Interviewer: A lysine near the target's N-terminus is ringed by hydrogen bonds from the starting antibody's light chain. It belongs to a Toprim domain-containing protein from Archaea, with this sequence: MNDEKFLSLLDSLIEINENTPVIVEGIRDEKALRKIGLKGKIIIFNRGKSLYDFSEIISNLYNEVIILFDNDRRGRYLTRYVSRILESKGVRVNLEYRDFIFSMLEMKGIEEISTFYEESIERRINGKRRRMQ

The antibody Fv starts as: VH: EVQLVESGGGLVQPGGSLRLSCAASGFTIRGYWIHWVRQAPGKGLEWVAYISLSVRLKSYADSVKGRFTISADTSKNTAYLQMNSLRAEDTAVYYCARNLNSRSQALAYWGQGTLVTVSS VL: DIQMTQSPSSLSASVGDRVTITCRASQSVRSYLAWYQQKPGKAPKLLIYSASSLQSGVPSRFSGSRSGTDFTLTISSLQPEDFATYYCQQSWSSSYTFGQGTKVEIK

Here is the predicted structure of the unmutated complex.
Amino acid sequence: MNDEKFLSLLDSLIEINENTPVIVEGIRDEKALRKIGLKGKIIIFNRGKSLYDFSEIISNLYNEVIILFDNDRRGRYLTRYVSRILESKGVRVNLEYRDFIFSMLEMKGIEEISTFYEESIERRINGKRRRMQ
Amino acid sequence: EVQLVESGGGLVQPGGSLRLSCAASGFTIRGYWIHWVRQAPGKGLEWVAYISLSVRLKSYADSVKGRFTISADTSKNTAYLQMNSLRAEDTAVYYCARNLNSRSQALAYWGQGTLVTVSS
Amino acid sequence: DIQMTQSPSSLSASVGDRVTITCRASQSVRSYLAWYQQKPGKAPKLLIYSASSLQSGVPSRFSGSRSGTDFTLTISSLQPEDFATYYCQQSWSSSYTFGQGTKVEIK
């Protein structure tokens, strides 16, 4: 686990979210992101709209978005279709936070991110204590 | 066609400064990671730094921290390496390189390099 | 800091030989390992990414494998154009460390 790289990525995500919406699958994902410090706009996909209608509404409001759907079969499918529709409408879609997070961690759902964050913080604290001893 | 062209190398005295440029074409640097990798004469490859604009990250090798600064200008599609307090051991060919894609940091595209010589 | 140790440092082989180069990581890098070929006076060229995936345009005689922290580059039938120095590189940590290189000389 590269805790420094992961924690730096999360700090970057918190900062960019101040002006860029993050799109997630559900309310548990939003709660986990708020818990690690995101304060900007978080948009929950599962609002009873088709993929196309949801994406069209987003394209009328934003010129850049960050997609953080889960890393299971459904989440990967949603990522593909929503990003394609948004890009066809001129929206810049940032998938790199998602790809980076899931490549570094063995987690499937964004709702788990607060647990991984807390574990990484704890390891950093313990590492500093060991070096001082 | 993906291309990276380095420039700004030359001869400089120890303690001096140079700024290297990596002009990119065939892709937008905002969506990728740009690395600097150097190779001293007759020696192996040494990673120096990277910048990612999409996730707003920078990183430096310990040998250059505090002396080198990586940056980018998206309007010119160009990355930079500002090298200060240069030492003889910084003498090398400096390459810029781009990662393969968002899932791999393997360096798929390389420039031809620019020579930096730090000598009295 | 993750150290990447290559072996051998150099080797000589004949055209047609099977050549194996190894790279050992000082700690796990999972499959975030790439192999590069460099000829004198030229920039490095990516051969293998993600430990075993062949880069586009690279001949199929090149292959990569992983066993724990040990990584292997194999050239199944060495060709005259394969005279070069080969490097591994990990991209797991925030410092993207290269191995020291393996020079392959054609007899």
């Amino acid at each position: 686990m590269n805790d420094e790289k992961f924690l730096s990525l999360l700090d970057s995500l918190i900062e960019i979210n101040e002006n860029t919406p993050v799109i997630v699958e559900g309310i548990r994902d939003e709660k986990a992101l708020r818990k690690i410090g995101l304060k900007g706009k978080i948009i929950i996909f599962n609002r009873g709209k088709s993929l196309y209608d949801f994406s069209e509404i987003i394209s009328n409001l934003y010129n850049e978005v960050i997609i953080l759907f889960d890393n299971d079969r459904r989440g990967r499918y949603l990522t593909r279709y929503v990003s394609r529709i948004l890009e066809s409408k001129g929206v810049r879609v940032n998938l790199e936070y998602r790809d980076f997070i899931f490549s570094m961690l063995e987690m499937k759902g964004i709702e788990e991110i607060s647990t991984f964050y807390e574990e990484s913080i704890e390891r950093r604290i313990n590492g500093k204590r060991r070096r001082m001893q | 066609e993906v291309q990276l062209v380095e420039s700004g190398g030359g001869l400089v005295q120890p303690g001096g400064s140079l700024r290297l440029s990596c002009a990119a074409s065939g892709f937008t640097i905002r969506g990728y990671w740009i690395h600097w990798v150097r190779q001293a004469p007759g020696k192996g490859l040494e990673w120096v730094a990277y910048i990612s604009l999409s996730v707003r990250l920078k990183s430096y090798a310990d040998s250059v921290k505090g002396r080198f600064t990586i940056s980018a200008d998206t309007s010119k599609n160009t990355a930079y390496l500002q090298m200060n307090s240069l030492r003889a051991e910084d003498t090398a060919v400096y390459y810029c390189a781009r990662n393969l894609n968002s899932r791999s940091q393997a360096l798929a595209y390389w420039g031809q390099g620019t020579l930096v010589t730090v000598s009295s | 800091d993750i150290q990447m140790t290559q072996s051998p440092s150099s080797l000589s082989a004949s055209v047609g030989d099977r050549v194996t180069i190894t790279c050992r990581a000082s700690q796990s890098v999972r499959s975030y390992l790439a192999w590069y070929q460099q000829k004198p006076g030229k920039a490095p060229k990516l051969l293998i990414y993600s430990a075993s995936s062949l880069q586009s345009g690279v001949p199929s005689r090149f292959s990569g494998s992983r066993s724990g922290t040990d990584f292997t580059l194999t050239i199944s039938s060495l060709q005259p154009e394969d005279f070069a120095t080969y490097y591994c590189q990990q991209s797991w940590s925030s410092s993207y460390t290269f191995g020291q290189g393996t020079k392959v000389e054609i007899k």

How should we read what follows?

Designer: Every structure and binding verdict is a computed prediction, not a measurement. Numbering is sequential along each chain. Antibody residues are labelled heavy or light; the others, like that lysine, Lys5, are the target's. Each round edits the template, the best design so far.

Interviewer: Is heavy Arg56Tyr/heavy Leu57Phe/light Ser94Thr predicted to bind more tightly or more loosely?

Designer: Far more loosely. In the template's CDR-H2, heavy Arg56 rests against Ile16 and heavy Leu57 against Ser8 and Leu9; light Ser94, in CDR-L3, grazes Asn2 and Lys5. The variant has no reliable pose. The rings may crowd the helix, but no single edit can be blamed.

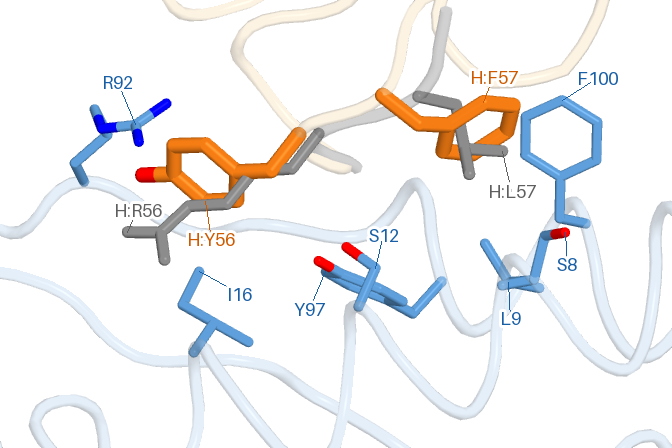
Heavy Arg56Tyr/Leu57Phe near Ser8, Leu9 and Ile16, with old side chains gray, new ones orange and target residues blue. Each close-up shows one of several predicted models, with close polar atoms joined by dashes; the text goes by what most predictions agree on, which may be fewer bonds.

Interviewer: Does heavy Gly31Lys/heavy Ser104Val/light Tyr96Asp cost any predicted binding?

Designer: No, it gains, and becomes the template. In CDR-L3, light Asp96 replaces tyrosine's hydrogen bond to Lys5 with a salt bridge. Heavy position 31 still only brushes Glu96, and heavy position 104 still has no lasting contact. Charge pairing is a plausible cause, but the edits come together.

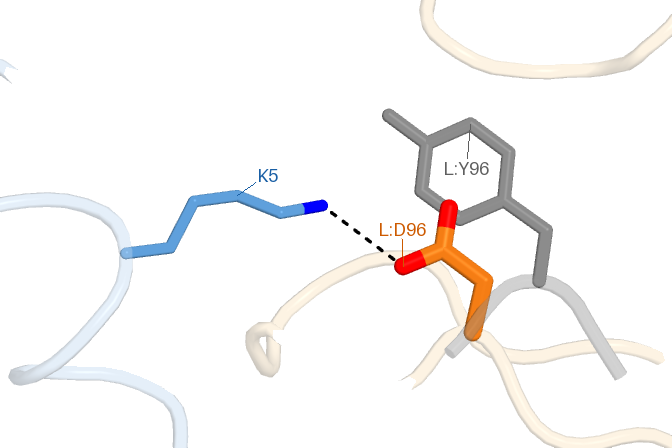
Light Tyr96Asp beside Lys5.

Interviewer: Might light Tyr32Ser, in CDR-L1, be expected to bind more poorly?

Designer: No, it should bind better, and we carry it forward. The tyrosine hydrogen-bonds to Ser103 and Met104, whereas serine hardly reaches Met104. However, heavy Arg103 gains packing and a backbone hydrogen bond with Ser103, so removing the ring may let CDR-H3 settle.

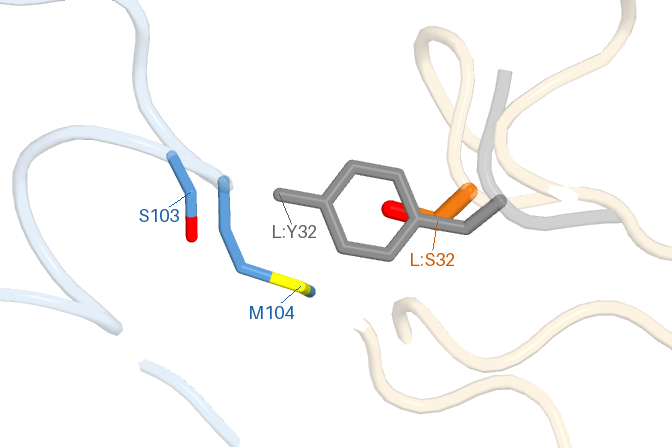
Light Tyr32Ser beside Ser103 and Met104.

Interviewer: How does light Ser94Arg rank against the template in predicted binding?

Designer: They look equivalent, so the template stays. Where serine skims Glu4 and Lys5, arginine lies against both and hydrogen-bonds to Ser8. Light Ser93 loses its backbone bond to Lys5 and heavy Arg103 its packing on Ser103, perhaps cancelling the gain.

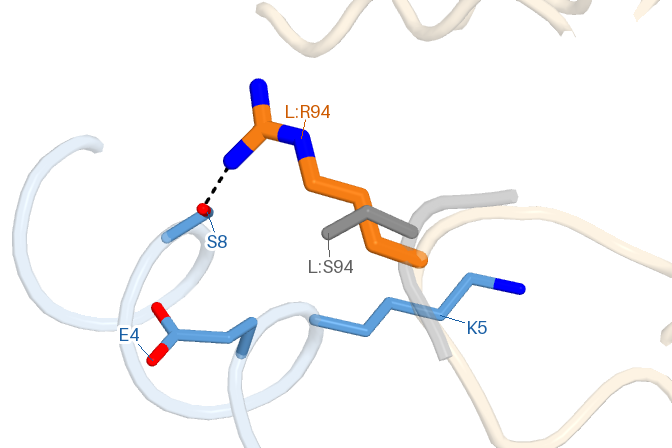
Light Ser94Arg with Glu4, Lys5 and Ser8.

Interviewer: Is light Arg30Leu, in CDR-L1, modelled as tighter or looser?

Designer: Looser. The arginine sits near the similarly charged Arg123, but also leans on Phe116. Leucine gives that up and only grazes Met1 and Met104. Reach seems to matter more here than relieving repulsion.

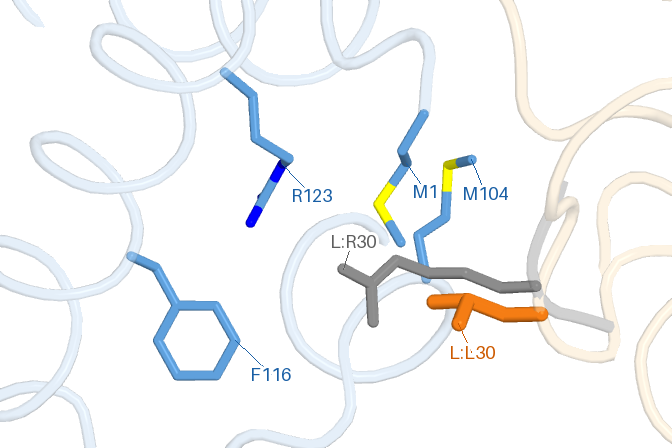
Light Arg30Leu with Met1, Met104, Phe116 and Arg123.

Interviewer: Is there a predicted cost to heavy Val55Tyr, in CDR-H2?

Designer: Yes, binding is lost. Valine nestles among Leu9, Glu96 and Tyr97, its backbone bonding to Ser12 and Tyr97. Tyrosine touches a wider patch, but the pose shifts. Despite new salt bridges elsewhere, those backbone bonds disappear, as does heavy Ser54's to Asn94. The ring is probably too large.

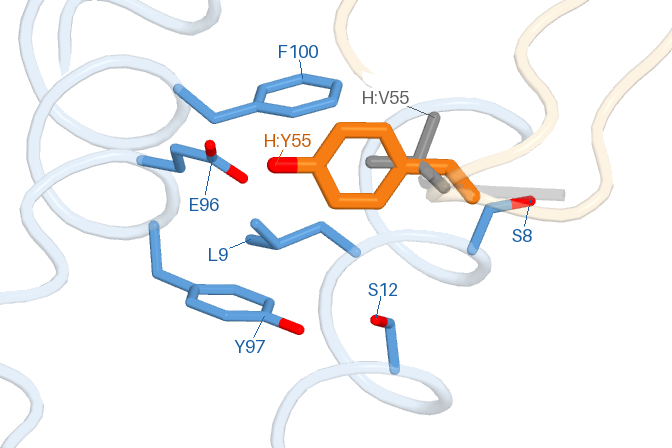
Heavy Val55Tyr near Leu9, Glu96 and Tyr97, with the old binder laid onto the new pose.

Interviewer: Should we expect poorer binding from light Ser94Trp?

Designer: Yes, much poorer. Tryptophan trades serine's faint contact with Glu4 and Lys5 for packing on Ser8, while light Ile2 and light Trp92 lose contacts with Asn2. A rigid, bulky ring may disturb the target's N-terminus in a way flexible arginine does not.

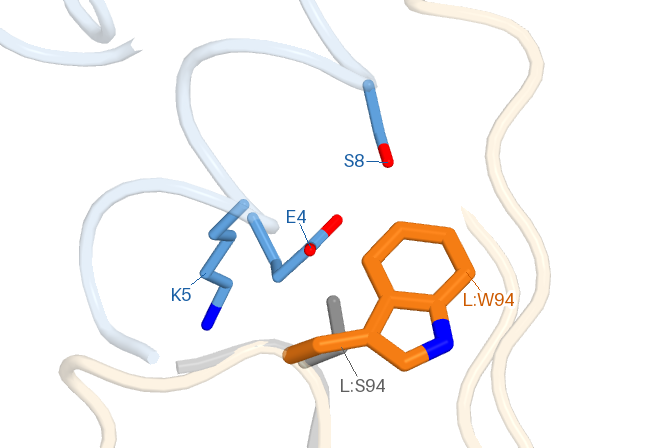
Light Ser94Trp with Glu4, Lys5 and Ser8.

Interviewer: Which is predicted to bind more strongly, heavy Ser102Ile or the template?

Designer: The template. This CDR-H3 serine hydrogen-bonds to Asp99. Isoleucine has no hydroxyl to offer and lies against Glu96 instead, and heavy Arg103 loses its hold on Ser103. This acidic patch appears to prefer a small polar partner.

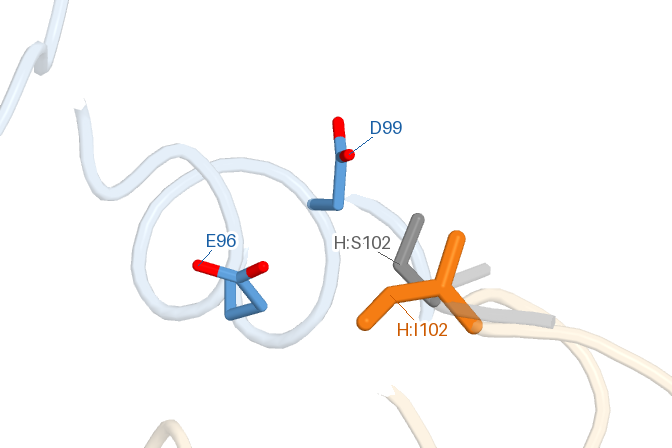
Heavy Ser102Ile with Glu96 and Asp99.

Interviewer: Does heavy Arg56Ile tighten or loosen predicted binding?

Designer: It loosens it. Arginine lies along Ile16, while isoleucine only skims Ser12, Ile16 and Tyr97. Being hydrophobic is apparently not enough to replace the long side chain.

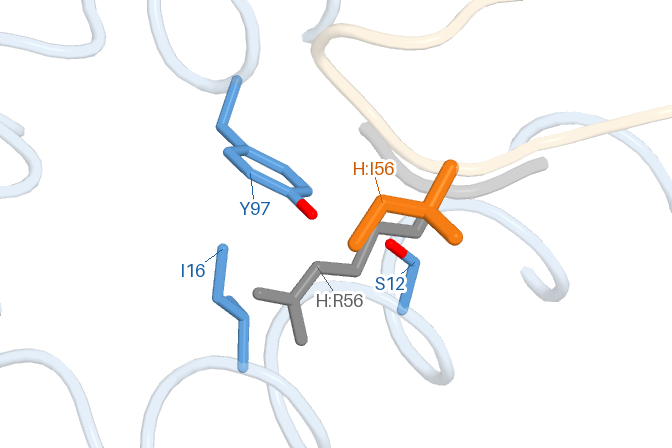
Heavy Arg56Ile with Ser12, Ile16 and Tyr97.

Interviewer: Does light Trp92Asn, in CDR-L3, sacrifice any modelled binding?

Designer: Yes, it does. Tryptophan covers Asp3, Met104 and Leu105 and hydrogen-bonds to Asn2 and Asp3. Asparagine keeps only glancing contacts, probably being too small to span the N-terminus and that hydrophobic patch.

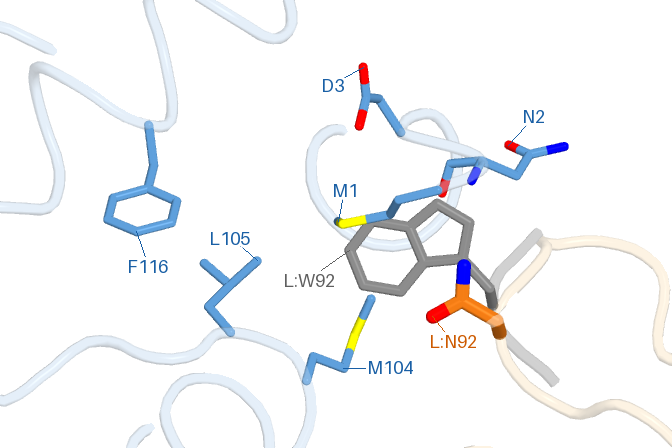
Light Trp92Asn with Asn2, Asp3, Met104 and Leu105.

Interviewer: Might heavy Arg30Tyr, in CDR-H1, be expected to weaken binding?

Designer: No, it should strengthen it, and this becomes the template. The arginine puts a positive charge beside Arg92. Tyrosine packs against Arg92 instead, likely turning repulsion into a useful contact.

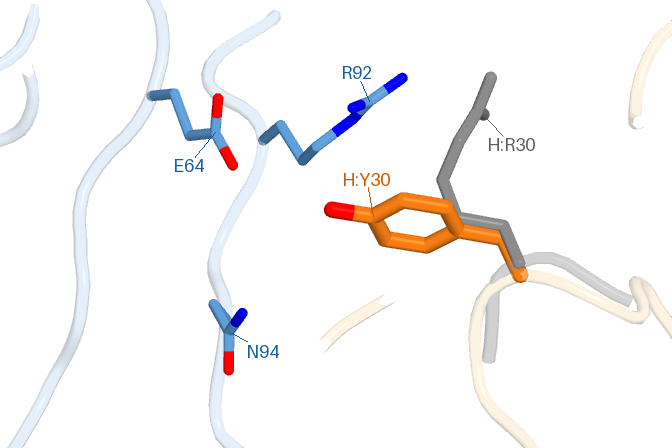
Heavy Arg30Tyr with Glu64, Arg92 and Asn94.

Interviewer: Where do the predictions place heavy Leu57Gln against the template?

Designer: The template binds more strongly. Glutamine keeps leucine's packing on Ser8 and Leu9 and adds hydrogen bonds to Ser8 and Ser12. However, heavy Tyr50 comes off Lys5, and heavy Arg103 loses its bond to Ser103. The new bonds may not repay those losses or the cost of burying an amide.

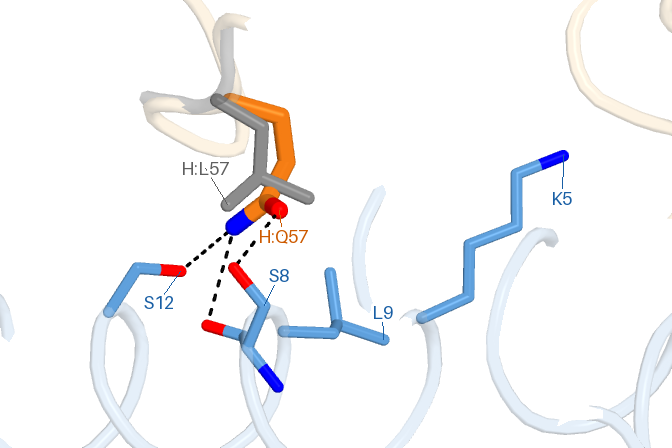
Heavy Leu57Gln with Ser8, Leu9 and Ser12.

Interviewer: Should heavy Tyr30Lys bind more tightly or more loosely?

Designer: More loosely, in the prediction. The ring's packing on Arg92 goes and a positive charge returns beside it. Lysine and arginine both trail tyrosine here, consistent with repulsion.

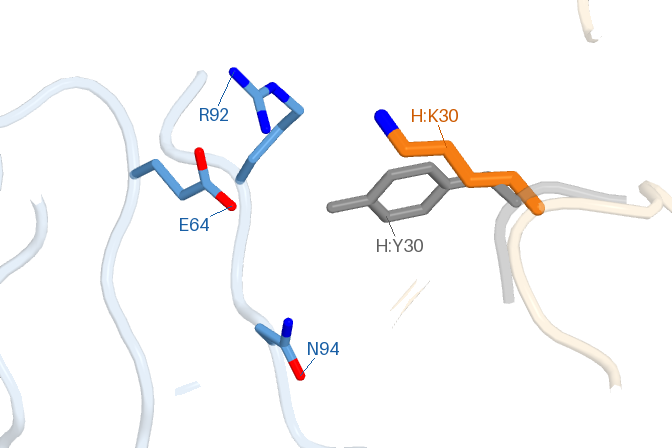
Heavy Tyr30Lys with Glu64, Arg92 and Asn94.

Interviewer: Does heavy Ser54Pro, in CDR-H2, carry a predicted penalty?

Designer: Yes, a large one. Serine sits against Glu96 and bonds through its backbone to Asn94; with proline, no credible pose emerges. Proline lacks a backbone NH and restricts the loop's shape, and either could explain that.

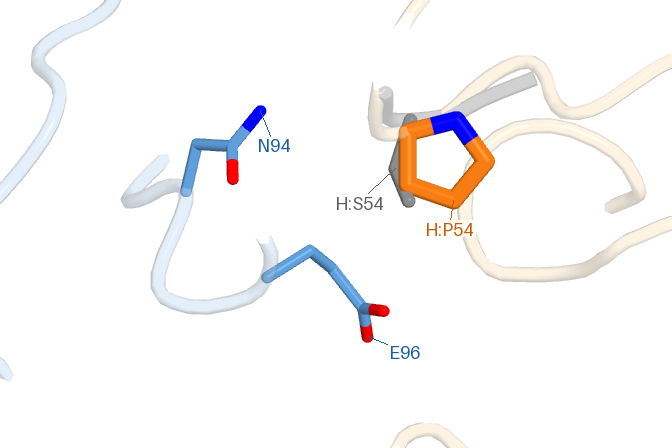
Heavy Ser54Pro with Asn94 and Glu96.

Interviewer: Would you expect light Ser94Asn to bind more poorly?

Designer: No, it should bind better, and it becomes the template. Serine here now bonds to Lys5's backbone. Asparagine instead hydrogen-bonds to Ser8 and Asn2's backbone, and pairs backbones with Asp3. Heavy Gln105 also gains a bond to Lys5, though other bonds to Asn2 go. A compact amide seems to suit this polar stretch.

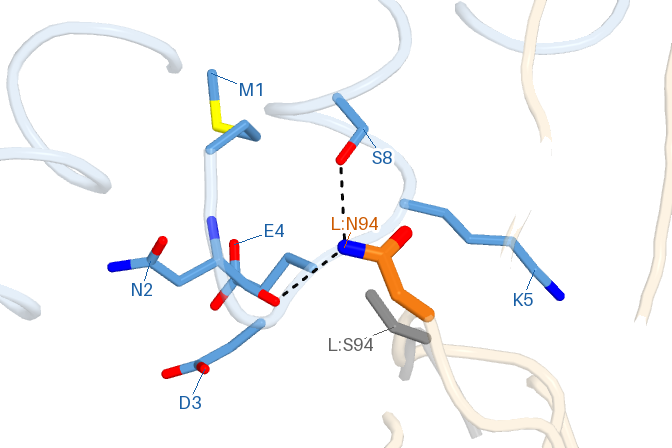
Light Ser94Asn with Asn2, Asp3, Lys5 and Ser8.

Interviewer: On this template, how does heavy Arg56Ile rank in predicted binding?

Designer: The template is stronger. This time isoleucine does pack on Ile16, as arginine does, so that contact cannot explain the drop. Heavy Leu57 leaves Ser12 and heavy Gln105 releases Lys5, while light Trp92 regains bonds to Asn2 and Asp3. The cause remains unclear.

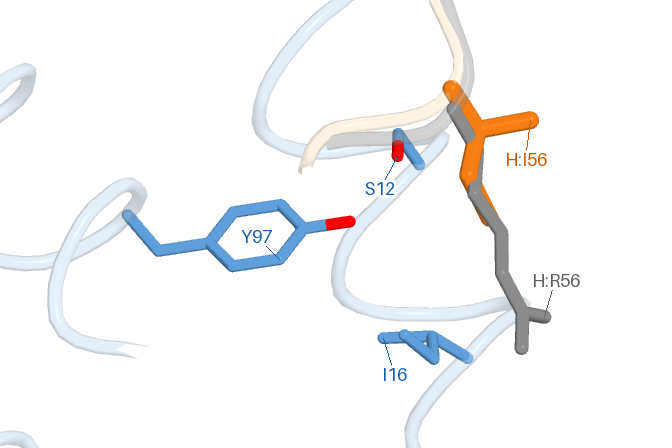
Heavy Arg56Ile with Ser12, Ile16 and Tyr97.

Interviewer: Which design is best overall?

Designer: The one carrying heavy Arg30Tyr/Gly31Lys/Ser104Val and light Tyr32Ser/Ser94Asn/Tyr96Asp. It is predicted to bind far better than the start, with a confidently modelled interface. Its sequence is: VH: EVQLVESGGGLVQPGGSLRLSCAASGFTIYKYWIHWVRQAPGKGLEWVAYISLSVRLKSYADSVKGRFTISADTSKNTAYLQMNSLRAEDTAVYYCARNLNSRVQALAYWGQGTLVTVSS VL: DIQMTQSPSSLSASVGDRVTITCRASQSVRSSLAWYQQKPGKAPKLLIYSASSLQSGVPSRFSGSRSGTDFTLTISSLQPEDFATYYCQQSWSNSDTFGQGTKVEIK

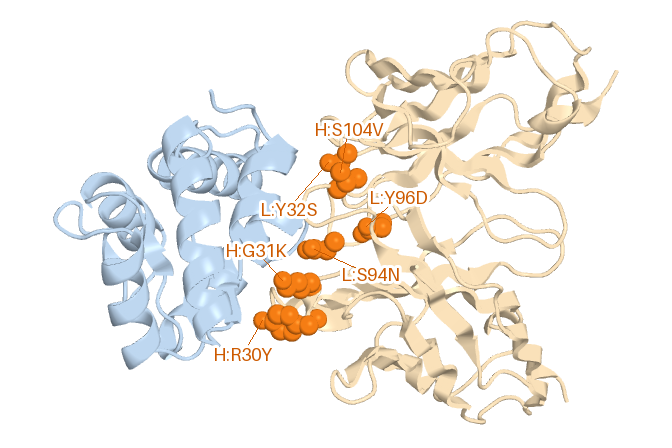
The final complex, target pale blue and binder pale orange, with side chains that differ from the start as orange spheres.

Interviewer: What does this target want from a binder?

Designer: The predictions favor surrounding Lys5: heavy Trp33 and heavy Tyr50 pack against it, heavy Gln105 hydrogen-bonds to it, and light Asp96 supplies a counter-charge, though that edit's own contribution is untested. Nearby, they favor a compact amide at light 94, a broad aromatic at light 92 over Met104 and Leu105, a small residue at light 32 and arginine's reach at light 30.

On the heavy chain, they favor serine at 54, compact hydrophobic residues at 55 and 57 against Leu9, and arginine at 56. Asp99 pairs with heavy Ser102's hydroxyl and heavy Arg103's charge. Arg92 suits tyrosine at heavy 30, which also hydrogen-bonds to Glu64 in the final model.

They disfavor positive charge at heavy 30, proline at heavy 54, isoleucine at heavy 56 or 102, and bulky rings at heavy 55 or light 94. Extra local contacts appear to help only when the rest of the interface holds.